# Shaping a helical minibinder for RsgA 2

How can a small helical protein grip a surface where acidic, basic and polar side chains mingle with small nonpolar patches? Water already solvates the polar groups well, so a binder must offer partners for those it covers. The surface here belongs to the small ribosomal subunit biogenesis GTPase RsgA 2 of Oceanobacillus iheyensis.

Target sequence: MAEGRIIKALSGFYYVQSDNQQFVCKGRGLFRNKKITPLVGDYVEFEPKDDNEGYIMEIKERSNELVRPPIANIDQAIIVSSAVDPDFTTLLLDRFLVLIESKHIQPIILITKVDLLNEDQLENIKLYKQHYEKIGYRVELVSSKNQDLLPELEPYFDEKVSVFAGQSGVGKSSLINVLDPSLLLETAEISKSLGRGKHTTRHVELMKIGNGLVADTPGFSVLEFREIEAEELADSFPEFNARMHLCKFRGCMHDKEPKCAVKEAVENEEIAVFRYNHYLRFLEEIQTRKPRY

Starting 91-residue binder: EMTEEEEEEELRRFFRRIRYRVELIPRYLEAQLRGGDSSASEARARLAEYMRESLRDFRAYAGEYNREIAERFVRRLEEFLDEQIELFFLR

Co-folded model of the target and the binder:
Amino acid sequence: MAEGRIIKALSGFYYVQSDNQQFVCKGRGLFRNKKITPLVGDYVEFEPKDDNEGYIMEIKERSNELVRPPIANIDQAIIVSSAVDPDFTTLLLDRFLVLIESKHIQPIILITKVDLLNEDQLENIKLYKQHYEKIGYRVELVSSKNQDLLPELEPYFDEKVSVFAGQSGVGKSSLINVLDPSLLLETAEISKSLGRGKHTTRHVELMKIGNGLVADTPGFSVLEFREIEAEELADSFPEFNARMHLCKFRGCMHDKEPKCAVKEAVENEEIAVFRYNHYLRFLEEIQTRKPRY
Amino acid sequence: EMTEEEEEEELRRFFRRIRYRVELIPRYLEAQLRGGDSSASEARARLAEYMRESLRDFRAYAGEYNREIAERFVRRLEEFLDEQIELFFLR
């Protein structure tokens, strides 16, 4: 019995990375016993065989998972947000933060194209960076001109499984290409070579980047709060989470209730007003959505 | 009336929610320490209070369910909370 991680799934085979070796494994026993489909990112116990083959015997408990792309055990999601074209907004950033936190994934914020900002715009971005860092988020300002290697970014990926997130057109593909050009080319070649791939089940692959792994497909393309209940929204705001047990009412929604610790913190400037305003906006969006059946 | 399997799934859902909330707090408290917004003793006190309240919340919720199943999850939560406190003090 050995332990490893699934980095690729193709045609009923699971490619398991164990130490410095890769094993091509089958999951036959799992199909019969548990109705559990192995995912890329799963930690597994497997029985190694000759010539780097094996059988997956057990799937370990997942810490998190995504449906799109279908991947388990993600350490962090890297939000790529451009400073300009499109312009940076905290509303969109906070939406990504909530979606990522709701999946139990640690967000990291990259604000790109900061070299295109004038002095006043850059200072404004730095003020928001301070606000997010006070909450506990890591924020990096990235120039579009630093193209050779981003050694200041590489430590973020070290021994981590990462997924990229961000709106289309914000330079996410360009950033992926700067970090590891083979990710972009390989994804395009896989789609082209399959010929019929836009309607078939897609397989994400974990690609090496430095000493870490990154999904070859971005996540969080759906920006609606489909799976978050109103009572759960505040869980995804760390600065709310840290004090909401102090609200007088256990079911406080941090909206109209008296004696709300979250609202008190906004009044005392311990919580930034823009964060609270976005919370209220997201809360209303969730409360007015059509019920799921 | 819920089956034991349905009760376990509901307890597991709430357990995961509490665990997630608790995993966020060290990150937030460390940021407060780095920014000078909190002393180390204040951060430790807030962590201890948060952990105690989280366990209390879970016990109150679990009290509506099968006792044997509920106690298993309570024990898991207690072990998790002790681990989080230990990790924070090592920083």

All structures are computed, and every verdict on binding comes from a prediction about the interface rather than a measurement. Each candidate is made from, and compared with, the baseline, the best design so far. Mutations always refer to the binder.

## R21W/R27Y

In binder helix 1, R21 lies against target D235, N241 and M244, while R27 forms a salt bridge with target E101 and touches Q106 and G136. What happens when both become aromatic?

Predicted binding is far weaker, and the candidate is discarded. It has no reliable placement on the target. Bulky, uncharged rings probably suit these acidic neighbors poorly, though neither mutation can be blamed alone.

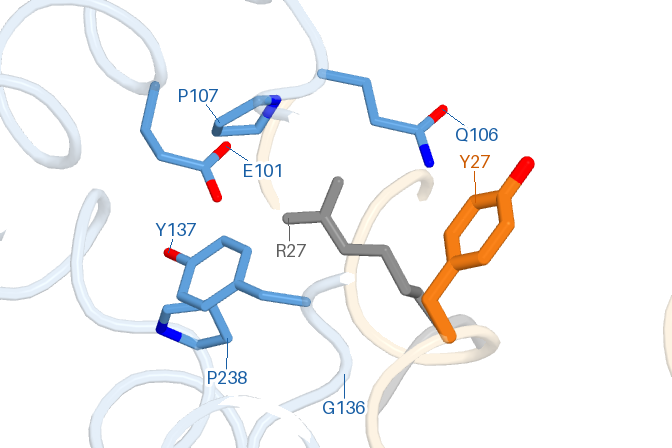
R27Y laid onto the earlier design's pose near target E101, Q106 and G136, with the old side chain gray, the new one orange and target residues blue. Dashes in these pictures mark polar contacts in a single prediction; the text goes by what most predictions agree on, which may be fewer bonds.

## I25G

I25, in helix 1, rests on target N241 and A242. How does glycine fare here?

Predicted affinity falls, so isoleucine stays. Glycine makes no lasting contact, and binder R21 and R27 lose their packing against target D235 and G136, respectively. Both the missing side chain and a more flexible helix may contribute.

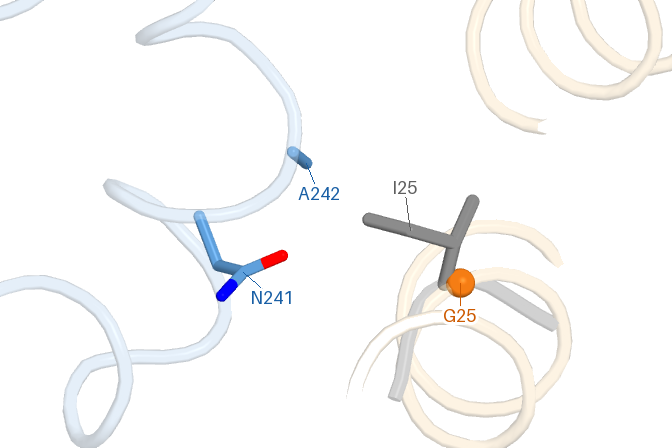
I25G beside target N241 and A242.

## Y50F

Y50, in helix 2, hydrogen-bonds to target N241 and lies against N241 and H245. What does removing its hydroxyl do?

Predicted binding is about the same, and the baseline stands. Phenylalanine still touches target N241, which gains a hydrogen bond from binder R21 but loses contact with binder I25. These shifts may offset one another.

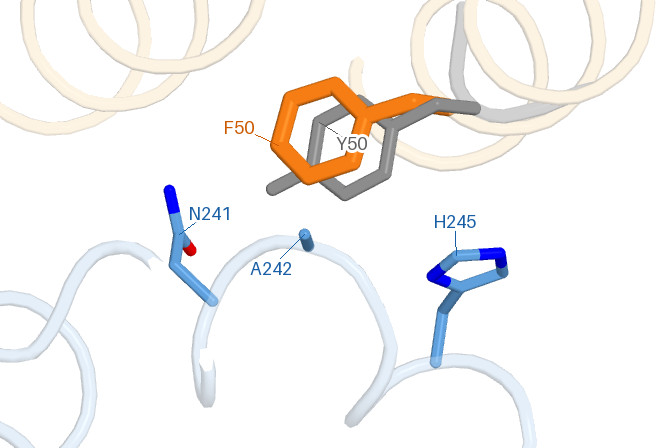
Y50F beside target N241, A242 and H245.

## L81M

L81, in helix 3, has no persistent contact with the target. What follows from swapping it for methionine?

The mutation is predicted to stabilize the complex and enters the baseline. M81 also stays off the target, while binder R21 gains a hydrogen bond to target N241 and binder I25 loses touch with that residue. Altered packing within the binder is possible, but the contacts do not explain the gain.

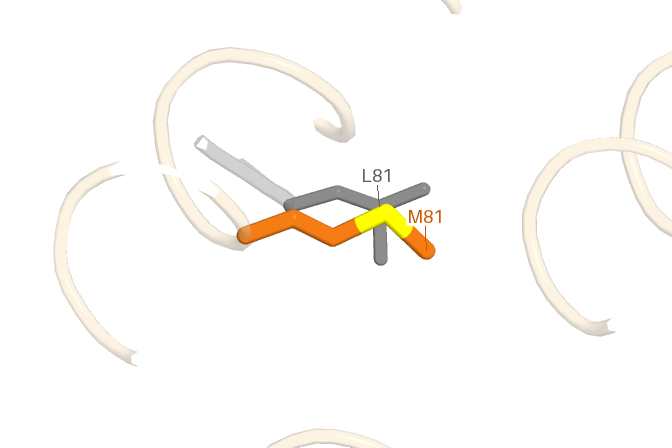
L81M, with no target residue close enough to draw.

## L24M

In the baseline, L24 of helix 1 only grazes target E101, D235 and N241. How does methionine compare?

Predicted affinity rises, and M24 is carried forward. It settles against target P238 and N241, and binder Y50 gains contact with target A242, although binder R21 loses its hydrogen bond to N241. The longer, unbranched side chain probably reaches this patch more easily.

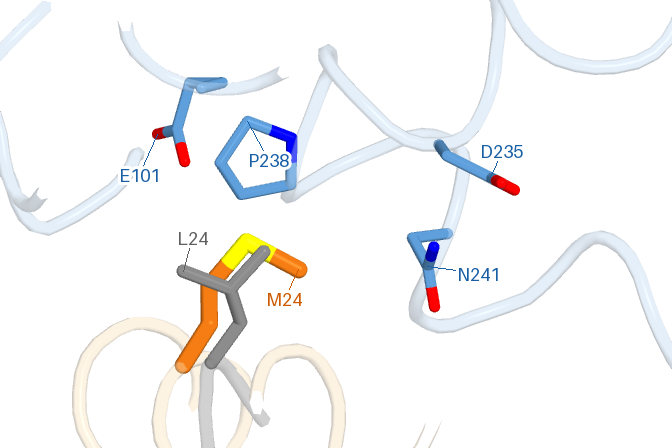
L24M among target E101, D235, P238 and N241.

## E53P

E53, in helix 2, brushes target H245. What does proline do in its place?

Predicted affinity falls sharply, and the candidate is dropped. No dependable bound structure emerges. Proline lacks the backbone NH needed for helical hydrogen bonding, so a distorted helix is a likelier cause than the loss of a faint contact.

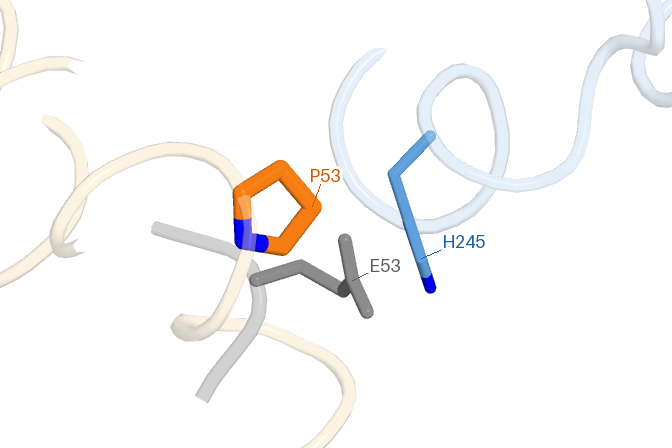
E53P near target H245.

## A31G/E53A

A31, in helix 1, sits against target K134, and E53 still just reaches target H245. What if both side chains shrink?

Predicted binding is stronger, and both mutations join the baseline. G31 only skims target E133, K134 and G136, while A53 fits against H245. Binder R21 gains packing with target D235 and hydrogen bonds to N241 through both backbone and side chain, as binder M24 loses contact with N241. Smaller residues may let the helices seat better, but the credit cannot be divided between them.

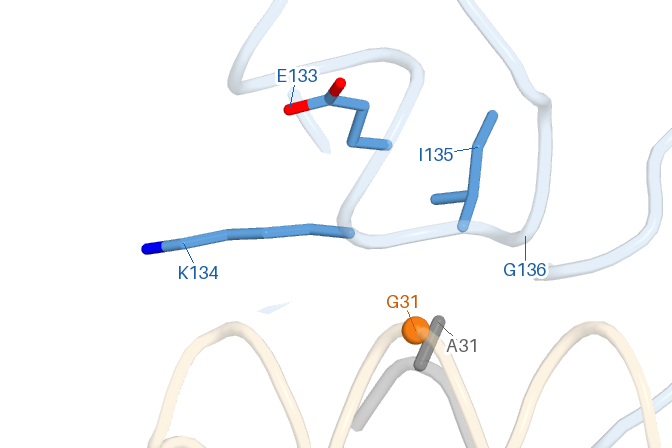
A31G near target E133, K134, I135 and G136.

## Y50F

Y50 now touches target N241, A242 and H245, and still hydrogen-bonds to N241. How does phenylalanine do in this setting?

Predicted affinity holds level, and tyrosine remains. F50 keeps the packing with N241 and A242 but not H245, and binder I25 loses contact with N241. The ring apparently suffices without its hydroxyl.

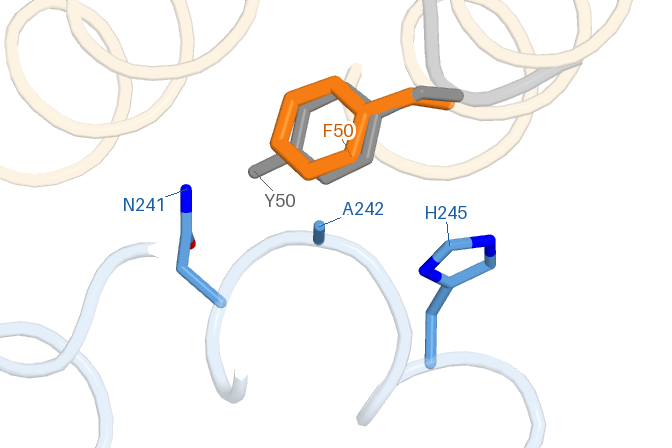
Y50F with target N241, A242 and H245.

## R21K

R21 lies against target D235 and N241, forming a salt bridge with the former and hydrogen bonds with the latter. What changes with lysine?

Predicted binding is essentially unchanged, so the baseline keeps arginine. Lysine preserves the packing, the salt bridge and the backbone hydrogen bond, losing only the side-chain hydrogen bond. A long, positively charged side chain seems to be enough.

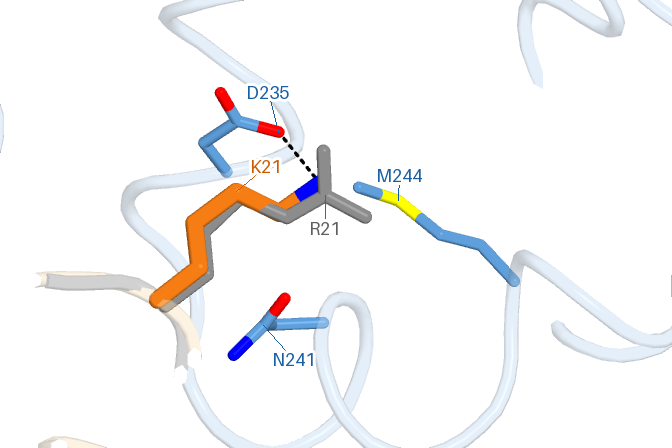
R21K beside target D235, N241 and M244.

## L87G

L87, in helix 3, does not steadily touch the target. What is the effect of glycine?

Predicted affinity hardly moves, and the mutation is not kept. G87 is likewise out of contact, and any added flexibility so near the chain's end may matter little to the interface.

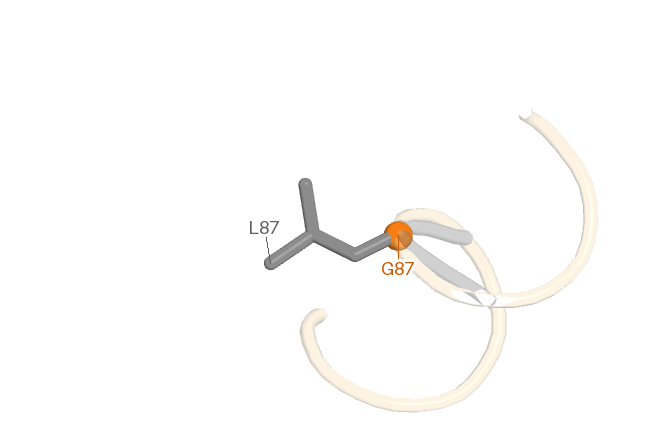
L87G, with no target residue near enough to show.

## G35S

G35, at the end of helix 1, makes glancing contact with target K134. What does serine bring?

The complex is predicted to be about as stable as before, and glycine stays. Serine does rest against K134, but such a small contact at the rim probably adds little.

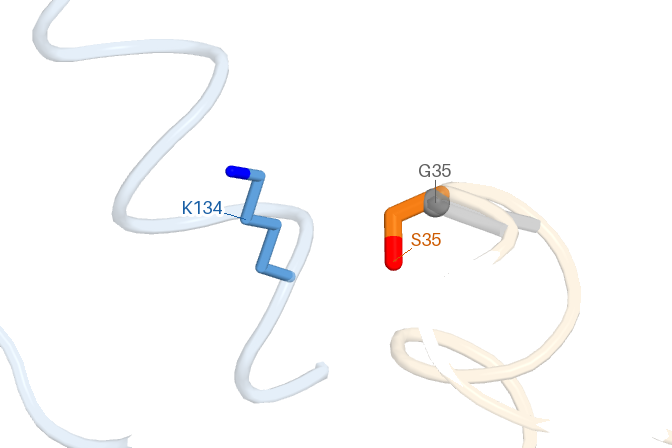
G35S next to target K134.

## D37A/E64G

Loop residue D37 leans on target K134 and forms a salt bridge with it, while E64 in helix 2 has no regular target partner. What happens without these acids?

Predicted binding stays similar, and neither mutation is adopted. Neither new residue engages the target. The lost salt bridge may be worth little because water competes for its charges.

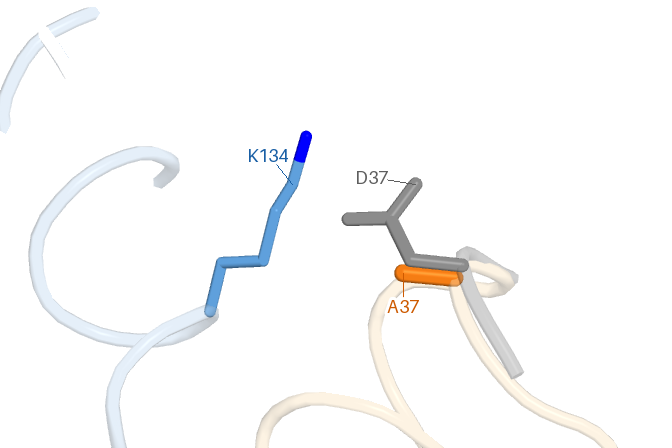
D37A near target K134.

## A60E

A60, in helix 2, makes no lasting target contact. How does glutamate fare?

Predicted affinity is much the same, leaving the baseline in place. E60 forms a salt bridge with target R250, while binder R16 loses a hydrogen bond to the backbone of target R62. The changes may cancel, or both may be minor.

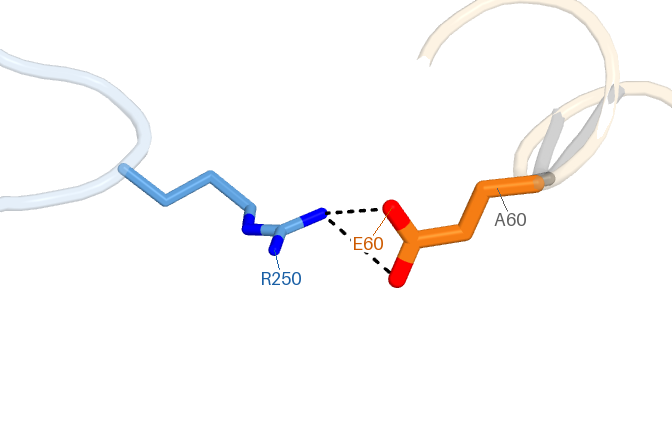
A60E with target R250.

## E79R

E79, in helix 3, has no stable partner on the target. What does reversing its charge do?

There is no clear change in predicted binding, and glutamate is retained. R79 finds no partner either, and binder R16 again loses its bond to target R62, suggesting that this bond counts for little.

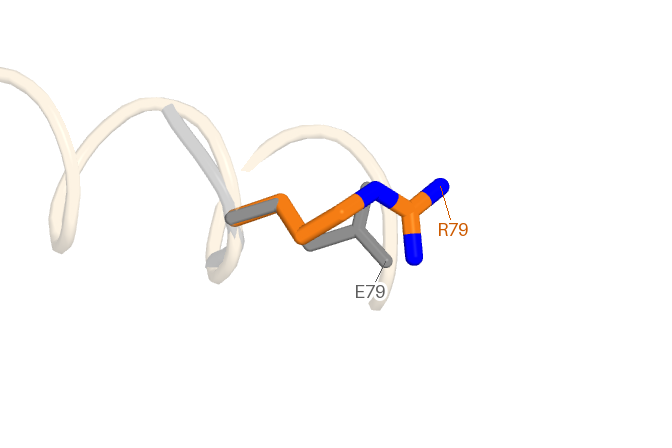
E79R, with no target residue within drawing distance.

## Y50F/A60E

Y50 hydrogen-bonds to target N241 and also touches A242 and H245, whereas A60 stays clear of the target. How do these mutations behave together?

Predicted affinity is again about level, and the pair is set aside. F50 contacts target N241 and A242, and E60 pairs with R250. Binder R16 gains a salt bridge to target E61, while binder R12, I25 and E49 lose contacts with target E61, N241 and H245, respectively. The rearrangement seems to bring no net benefit.

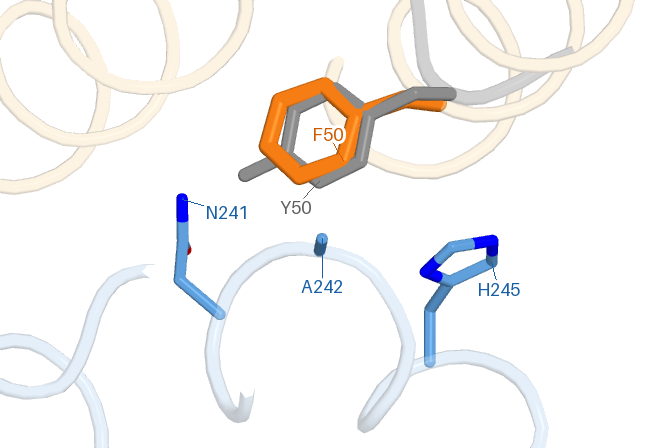
Y50F near target N241, A242 and H245.

## R19A

R19, in helix 1, lightly touches target R62 and S63. What comes of trimming it to alanine?

Predicted binding is comparable, and the baseline is unchanged. A19 makes no steady contact, so the arginine probably contributes little at this edge.

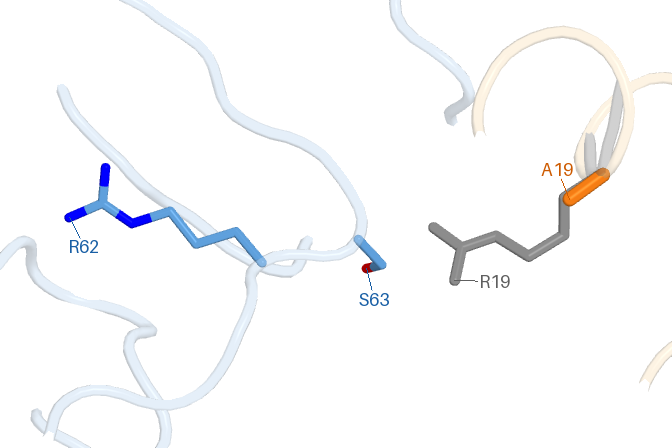
R19A near target R62 and S63.

## What this target wants

The best design carries L24M/A31G/E53A/L81M, and its predicted binding is far stronger than that of the starting design, with a confidently modelled interface.

Final sequence: EMTEEEEEEELRRFFRRIRYRVEMIPRYLEGQLRGGDSSASEARARLAEYMRASLRDFRAYAGEYNREIAERFVRRLEEFMDEQIELFFLR

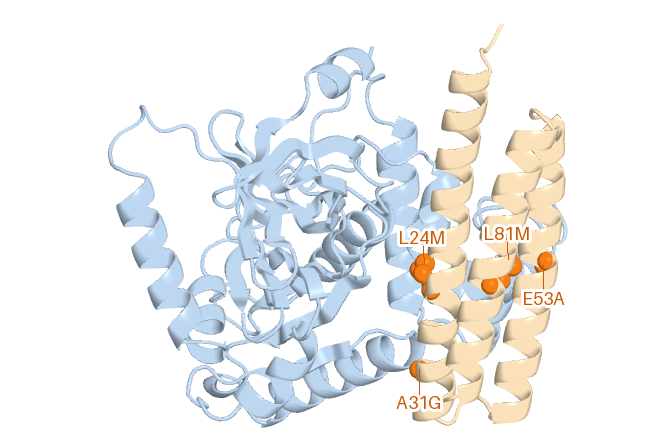
The whole final complex, with the target pale blue, the binder pale orange and side chains that differ from the start as orange spheres.

The predictions favor an interface built on helix 1. It has a long cation (arginine or lysine) at 21 for target D235 and N241, methionine at 24 against P238, and a nonpolar side chain such as isoleucine at 25 over N241 and A242. Binder R27 pairs with target E101, though it is never mutated alone. Binder R17, Y20 and Y28 also engage the target, around D235, E101 and E239 respectively, but their importance is untested.

On helix 2, either tyrosine or phenylalanine serves at 50. Small residues at 31 and 53 are favored as a pair, and so is methionine at 81, for reasons the contacts leave open. Adding or removing outlying salt bridges does little to predicted affinity. The predictions argue against glycine at 25, proline at 53, and replacing the arginines at both 21 and 27 with aromatic residues.